Designing a minibinder against a clostridial kinase family protein

A tyrosine on one of the target's β-strands lies where the binder's first strand and its helix meet, and both rest on it in the starting model. The target is a phosphoribulokinase / uridine kinase family protein from Clostridia, possibly a single domain of it, and the binder has 65 residues. All structures here are computed, and every verdict on binding comes from those models rather than from measurement.

Target: MIKIVLIAGPSSSGKTSFVHRLSVQLRVNGLKPFPISLDNYFLPRDKTPKDEFGNYDFESIDALGLNLFNNQIIKLIQGEEVELPIFNFKKGEREKNGKIVRLEGDQIILVEGIHSLNDRLTKEIPKDNKYKIYISALTQLNLDEHNRISTKTRHF

Starting binder: QDDDENYIIDLWQDADGDIILKAVPKDDENYEVTVFKNGKLYKTFVATAEEFIDLIAQILVEFFQ

Co-folded model of the target and the binder:
Amino acid sequence: MIKIVLIAGPSSSGKTSFVHRLSVQLRVNGLKPFPISLDNYFLPRDKTPKDEFGNYDFESIDALGLNLFNNQIIKLIQGEEVELPIFNFKKGEREKNGKIVRLEGDQIILVEGIHSLNDRLTKEIPKDNKYKIYISALTQLNLDEHNRISTKTRHF
Amino acid sequence: QDDDENYIIDLWQDADGDIILKAVPKDDENYEVTVFKNGKLYKTFVATAEEFIDLIAQILVEFFQ
């Protein structure tokens, strides 16, 4: 059964418009979007990878606290309470206290960002809980690549 | 910058394999939507963005339970 929607695409207005429109249609169909921002999962700056020029590489997947993200999503899907992190961009670190949340029975998690489809972001999450959406201005699909996801989700 | 609604949407989950939905602009309001099952063409239809996004939402609701 699907519990999380993972939406990726280039930084453009098409992805933002799609997420908004999908959120409206989810509500019309009786599901509430529960957005989770990857921006709050940044590691402290002293653990952030650097590119070949010595600059912080905030676009690297290794800039994110992957273990924390996976653990918290699994707990949320299981109906557990979690303390979602809040990242203080001025200090470059997490706040001492996050936001305590629990999913309601009619909530579906939405995550969007450049890393949303990277398997490392969600490797601990069961495949049949995930639904992946890619938004692109390019028309080419990599259908013959190893990006396929096999699942026990209901065939329609 | 541009508010182009060029959607290519990969739906990678079903009970028996991968379902991929590709929605590519056809004209000002319509997309040519192609559904692939396990890498094979299943069907093609024309839809507005609202129509195929509502289809995606209905699929999510159906598989949520």

That tyrosine is target Y131. The binder's first strand pairs with the target's backbone at Y134, while its helix covers target F18, L22 and L26 and ends near I2 and L31. Edits always name binder residues. Each trial is compared with the reference, the best design so far, and its edits are carried forward only if it becomes the new reference.

1. F36→M/F63→H is predicted to be neutral, so the start remains the reference. Position 36 has no steady target contact either way. At the end of the helix, histidine keeps phenylalanine's packing and backbone hydrogen bond with target I2, which suggests that this contact does not require phenylalanine.

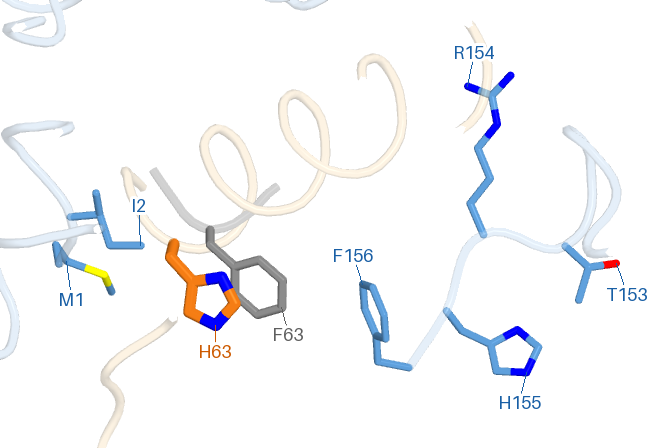
F63→H beside target M1, I2 and F156, with the old side chain gray, the new one orange and target residues blue. Throughout, dashed lines are the polar contacts of just the one model drawn; the discussion ignores those that don't recur across predictions.

2. D16→L/D54→N/E62→A ranks about level with the reference. The loop leucine reaches target I2, and position 62 stays off the interface. On the helix, asparagine 54 hydrogen-bonds to target Q25 where aspartate bonded to N29, plausibly an even trade between polar partners.

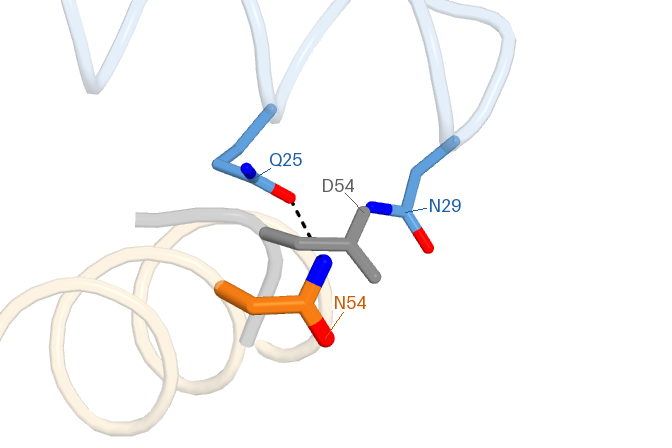
D54→N with target Q25 and N29.

3. Y7→S/D16→Q ranks worse. The tyrosine, on the first strand, lies against target G14, F18 and I135, whereas serine makes no steady contact. Neither residue at 16 engages the target, so uncovering that nonpolar patch is the likelier cost.

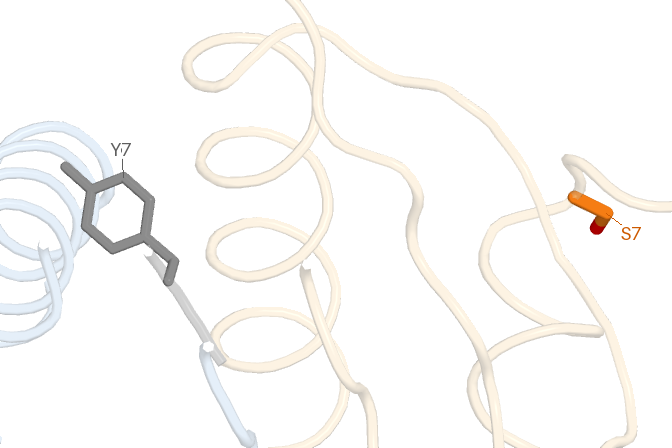
Y7→S, with the old binder laid onto the new pose.

4. I8→P/E50→A comes out behind in the prediction. Proline gives up the isoleucine's contacts with target L138 and L141, and its lack of a backbone NH may also disturb the strand. Helix position 50 only grazes the target before and after.

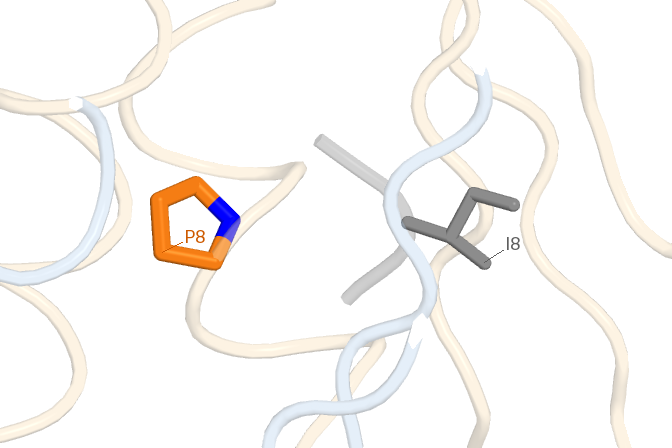
I8→P, with the old binder superimposed on the new pose.

5. D10→V/K22→E/L60→I is predicted to be beneficial and becomes the reference. Valine, which suits a β-strand, settles against target Y131 and I133, which aspartate hardly engaged. Position 22 leaves target L141, while I60 keeps the leucine's partners, target V5, L22, L26 and Y131. The pose shifts, and binder Y7 gains a backbone hydrogen bond to target S136. Better strand packing may explain the gain, though no edit is isolated.

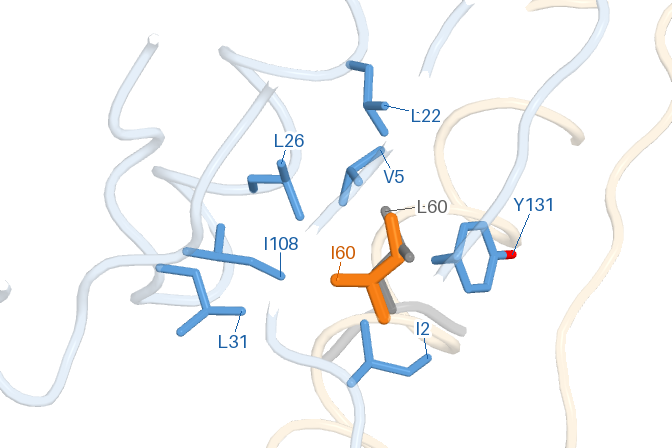
L60→I among target V5, L22, L26 and Y131.

6. I8→L/P25→T/A57→L ranks far worse. The binder adopts a different pose, with residue 8 moving from target F18 to S136 and residue 25 still making no steady contact. A57 sits against target Q25 and L26, whereas leucine meets F18, R21, L22 and Q25. The larger side chain may not fit where the helix originally lies.

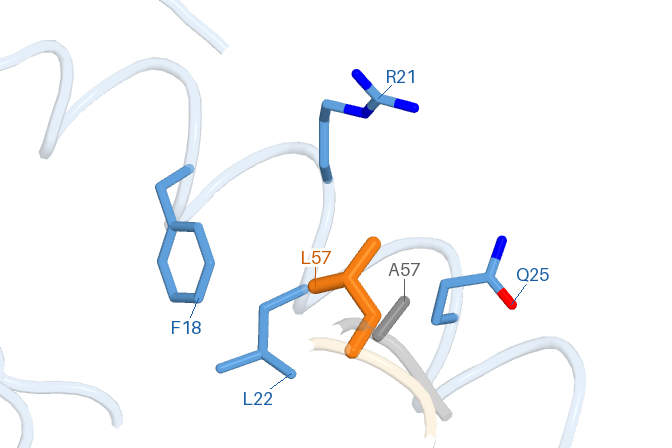
A57→L near target F18, R21, L22 and Q25, with the old binder laid onto the new pose.

7. I60→A/F64→L is predicted to be strongly deleterious. Alanine scarcely reaches the hydrophobic pocket that I60 fills. Leucine 64 keeps target L31 but loses the ring's contacts with K3, Q107 and I108. Both edits remove buried bulk from the helix, a likely cause of the drop.

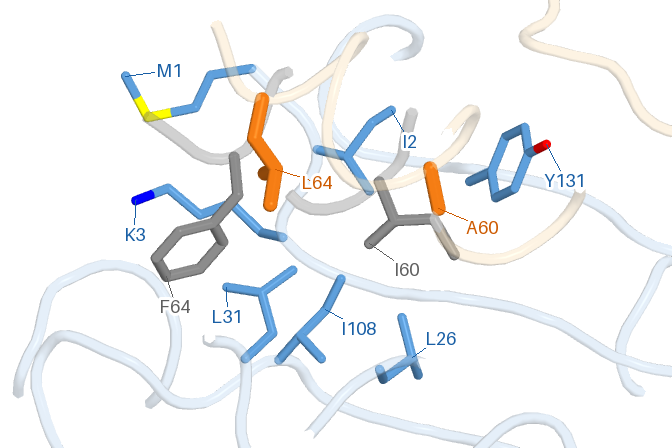
I60→A and F64→L near target K3, L26, L31, I108 and Y131.

8. V10→E/F36→T/V61→S leaves the ranking essentially unchanged. Glutamate exchanges valine's packing for a backbone hydrogen bond to target Y134. T36 loses target I149, and S61 only brushes N29 and L31. New contacts from binder E5 and N6 around target L138 may compensate, so valine at 10 appears replaceable when the strand can resettle.

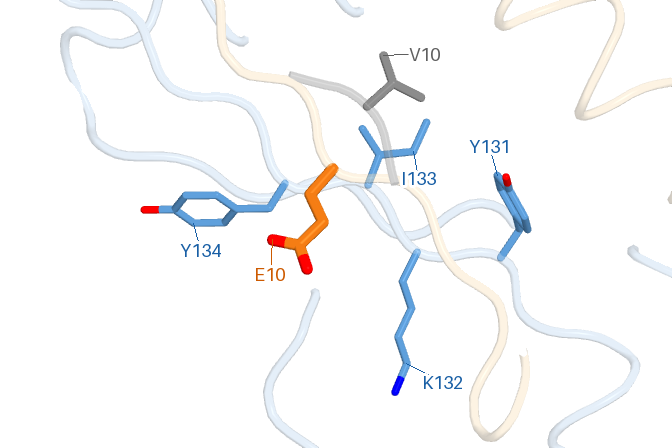
V10→E along target Y131 to Y134.

9. I9→M/I53→A/F63→S falls behind in the prediction. Methionine keeps the backbone bond to target Y134 but packs against T153 and F156 instead, and S63 retains target I2. The clearest loss is on the helix, where alanine 53 keeps target R21 but no longer covers F18 and L22, which probably suit a larger nonpolar partner.

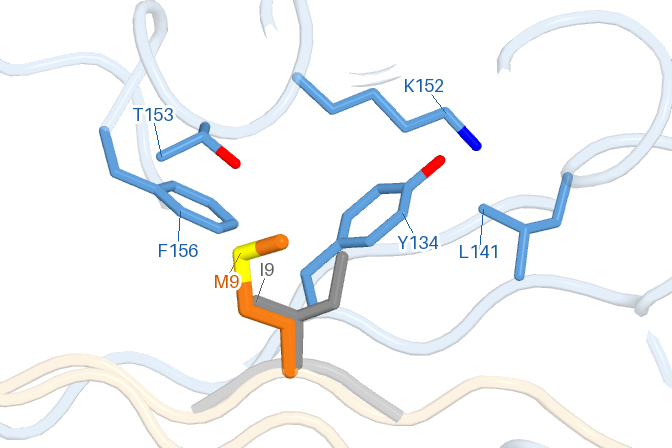
I9→M with target Y134, T153 and F156.

10. L11→E/W12→F ranks much worse. Residue 11 loses its packing and backbone hydrogen bond with target K132, although F12 stays on target Y131 and adds I133. The backbone bonds from binder Y7 and I9 also disappear. The strand pairing seems to have come apart, and this trial cannot say which edit is responsible.

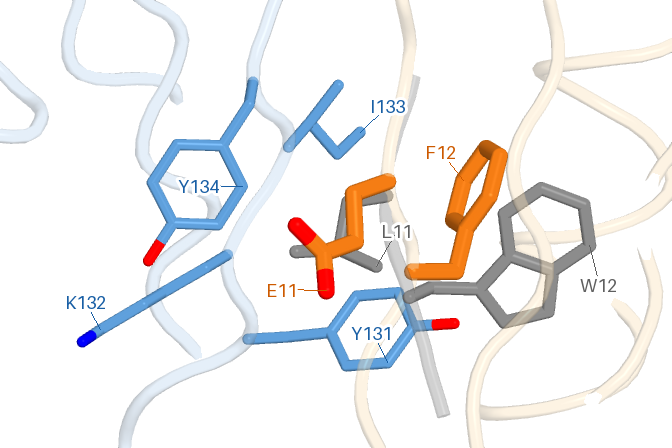
L11→E and W12→F beside target Y131 to Y134, with the old binder laid onto the new pose.

11. F36→L/I60→R/V61→Y comes out far behind in the prediction. All the edited positions lose steady contact: 36 with target I149, 60 with its pocket, and 61 with target N29 and L31. Burying arginine's charge among target V5, L22 and L26 would be costly, making that edit the leading suspect.

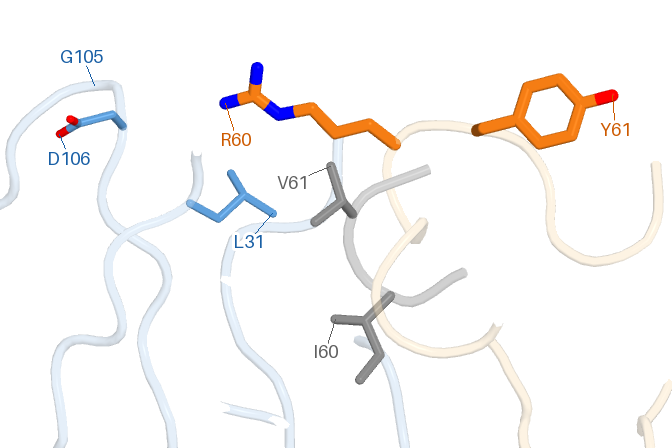
I60→R and V61→Y near target L31, G105 and D106.

12. A57→K/I59→L is predicted to be markedly deleterious. Lysine adds a hydrogen bond to target N29, but L59 slips almost off target Y131, and the strand loses its backbone bond to target Y134. As in trial 6, a long side chain at 57 may displace the binder, at a cost that an extra hydrogen bond does not repay.

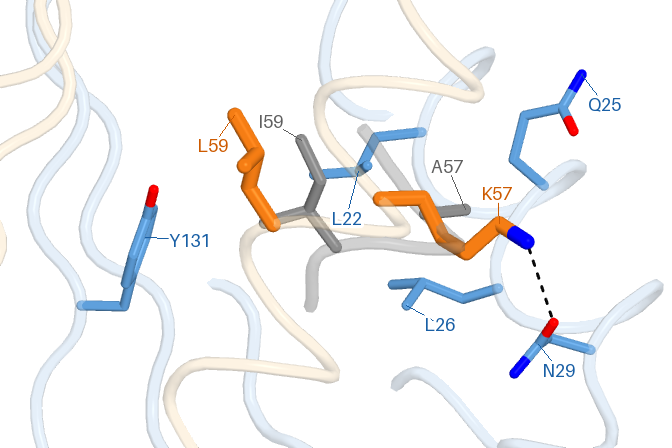
A57→K and I59→L with target Q25, L26, N29 and Y131.

13. L11→E/K40→V ranks better and takes over as the reference. This time glutamate keeps the backbone bond to target K132, whose positive charge may suit it, and binder Q13 gains target D128. Position 40, on the fourth strand, has no steady target contact either way, so the contacts do not fully explain the gain. The result points to W12→F, or the combination, as the trouble in trial 10.

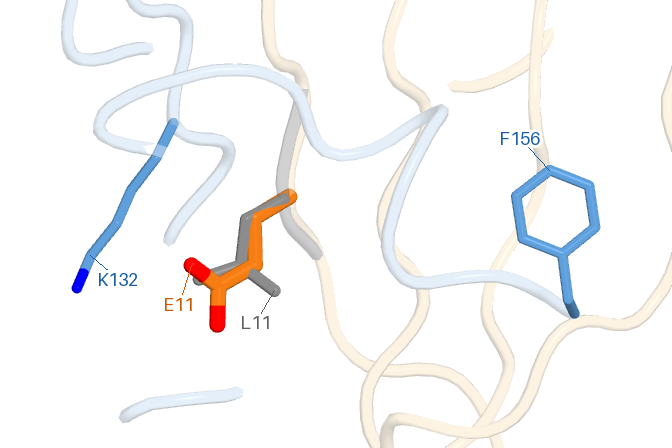
L11→E with target K132 and F156.

14. D54→P/I59→K ranks far below the reference. Proline sits closer to target Q25 than aspartate does, but it tends to distort a helix. Lysine barely reaches target Y131, whose ring likely prefers the nonpolar isoleucine, and binder V10 also leaves that ring. Either edit could account for the loss.

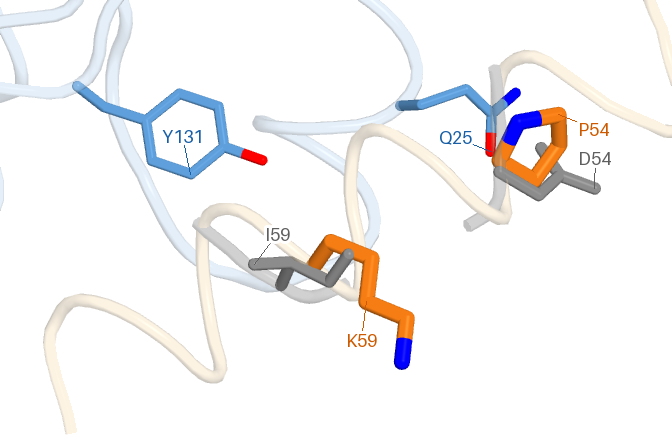
D54→P and I59→K with target Q25 and Y131.

15. E22→K/P25→A/F64→L is predicted to be highly deleterious. Lysine loses the hydrogen bond that E22 makes to target T151 in the reference, and position 25 remains out of contact. Leucine 64 keeps target L31 and I108 and touches K3, but loses G105 to Q107. Together with trial 7, this suggests that leucine is a poor substitute for the ring.

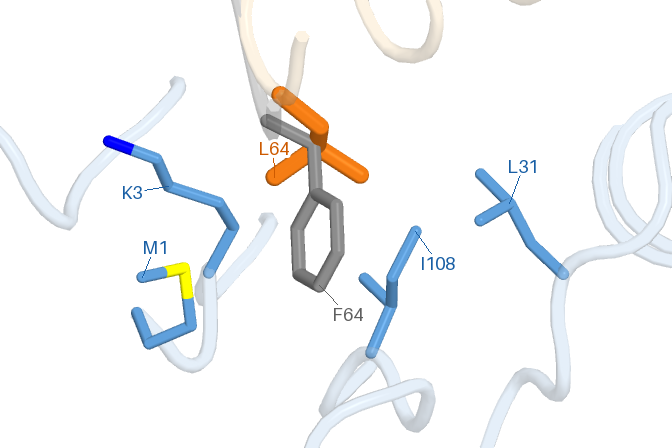
F64→L near target K3, L31 and I108, with the old binder laid onto the new pose.

16. W12→Y/D54→Q/F63→L comes out ahead in the prediction and is the new reference. Tyrosine stays on target Y131 while releasing I2, and L63 preserves the packing and backbone bond with target I2. Glutamine, longer than aspartate and better suited to a helix, rests on target Q25, while binder I53 regains target L22. The helix may be better seated, but the edits share the credit.

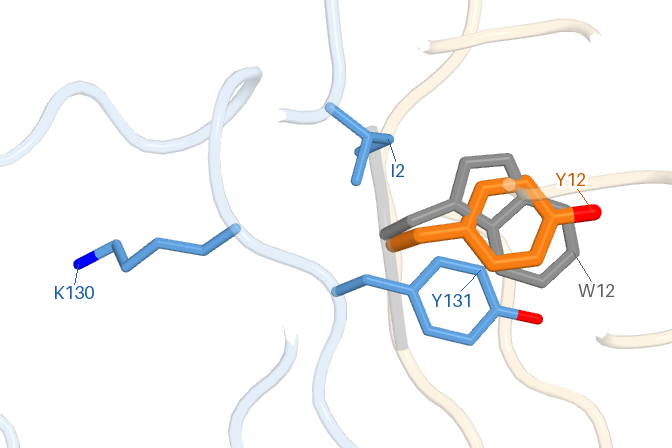
W12→Y with target I2, K130 and Y131.

17. I56→L/F64→H is predicted to be neutral. On the helix, L56 keeps target F18 but lets go of L22 and Y131. Histidine 64 holds target L31 and I108 and hydrogen-bonds to the backbone of Q107. A flat ring with a polar edge may therefore be able to stand in for phenylalanine.

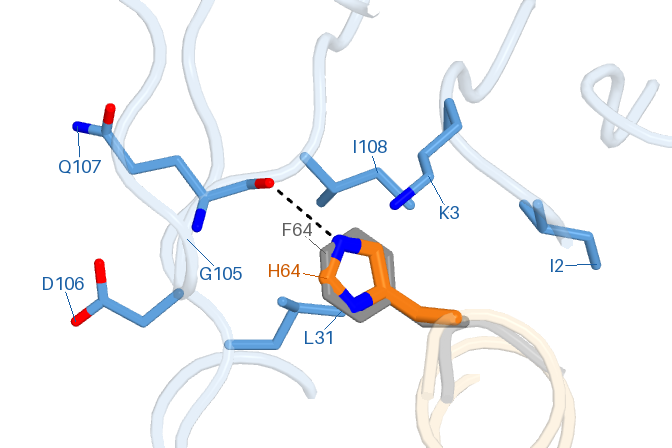
F64→H with target L31, Q107 and I108.

18. Y7→M/Y12→F/F36→Y ranks far worse. Y7 lies along target Y134, S136, A137 and L141, whereas methionine only skims A137 and loses the backbone bond to S136. F12 moves from target Y131 to I133, and position 36 loses a faint touch on target K152. The pattern echoes trials 3 and 10, implicating the edits at 7 and 12 without separating them.

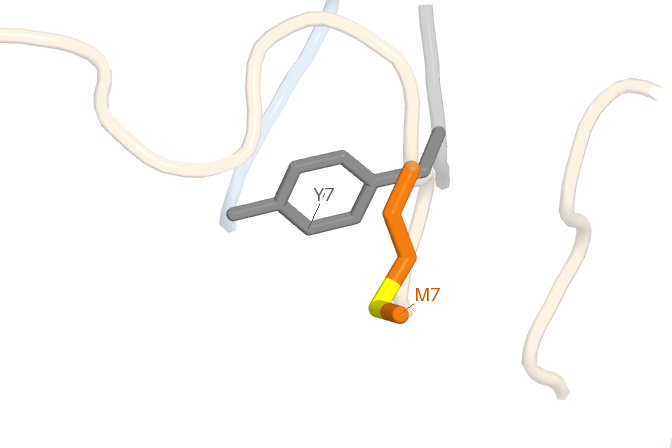
Y7→M, with the old binder overlaid on the new pose.

19. N6→L/F36→Y is predicted to be beneficial and becomes the reference. Leucine gives up asparagine's hydrogen bond to the backbone of target S13 and covers G14, F18 and I135, the nonpolar patch that Y7 occupies in the starting design. Y36 makes no steady target contact, so the leucine is the more plausible source of the gain.

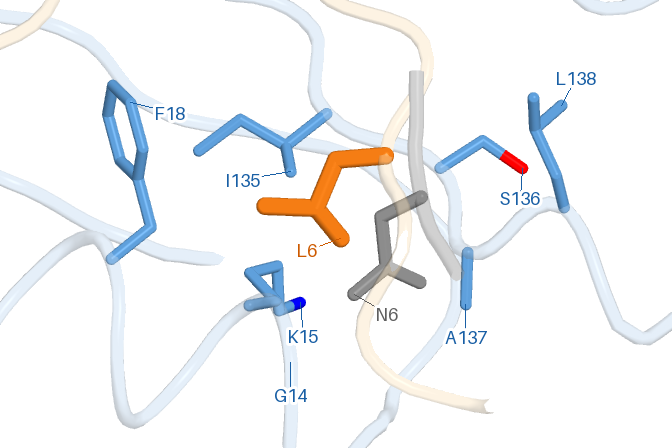
N6→L against target G14, F18 and I135.

The design from trial 19 is the overall best. It ranks far better than the start, and its interface is predicted with confidence. It carries N6→L/D10→V/L11→E/W12→Y/K22→E/F36→Y/K40→V/D54→Q/L60→I/F63→L.

Final binder: QDDDELYIIVEYQDADGDIILEAVPKDDENYEVTVYKNGVLYKTFVATAEEFIQLIAQIIVELFQ

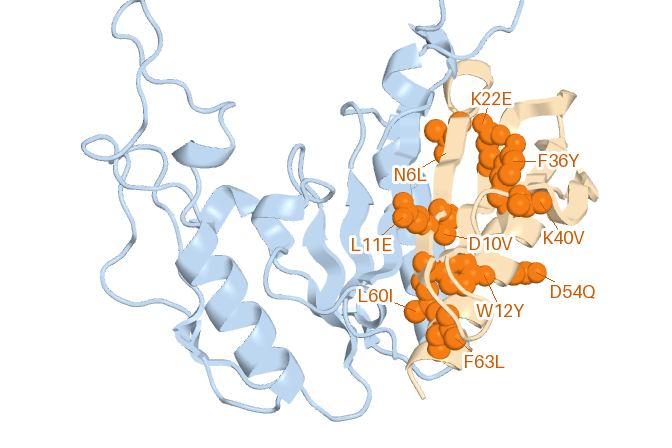
The final complex, with the target pale blue, the binder pale orange and side chains that differ from the start as orange spheres.

Against this target, the predictions favor a paired strand beside a hydrophobic helix face. Binder residues 5, 7, 9 and 11 form backbone bonds to target L138, S136, Y134 and K132. Along that strand, the preferred side chains are nonpolar ones at 6 and 8 over target F18 and I135, and tyrosines at 7 and 12. On the helix, the models favor substantial aliphatic residues at 53, 56 and 60 against target F18, L22 and L26, isoleucine at 59 on Y131, a small residue at 57, and a ring at 64 against L31 and I108. Position 54 suits a polar side chain facing target Q25, and position 63 accepts several kinds.

Most edits are tested in groups, so the cautions are inferences. The predictions argue against proline at 8 or 54, phenylalanine at 12, serine or methionine at 7, bulk at 57, leucine at 64, positive charge at 59 or 60, and shrinking 53 or 60 to alanine.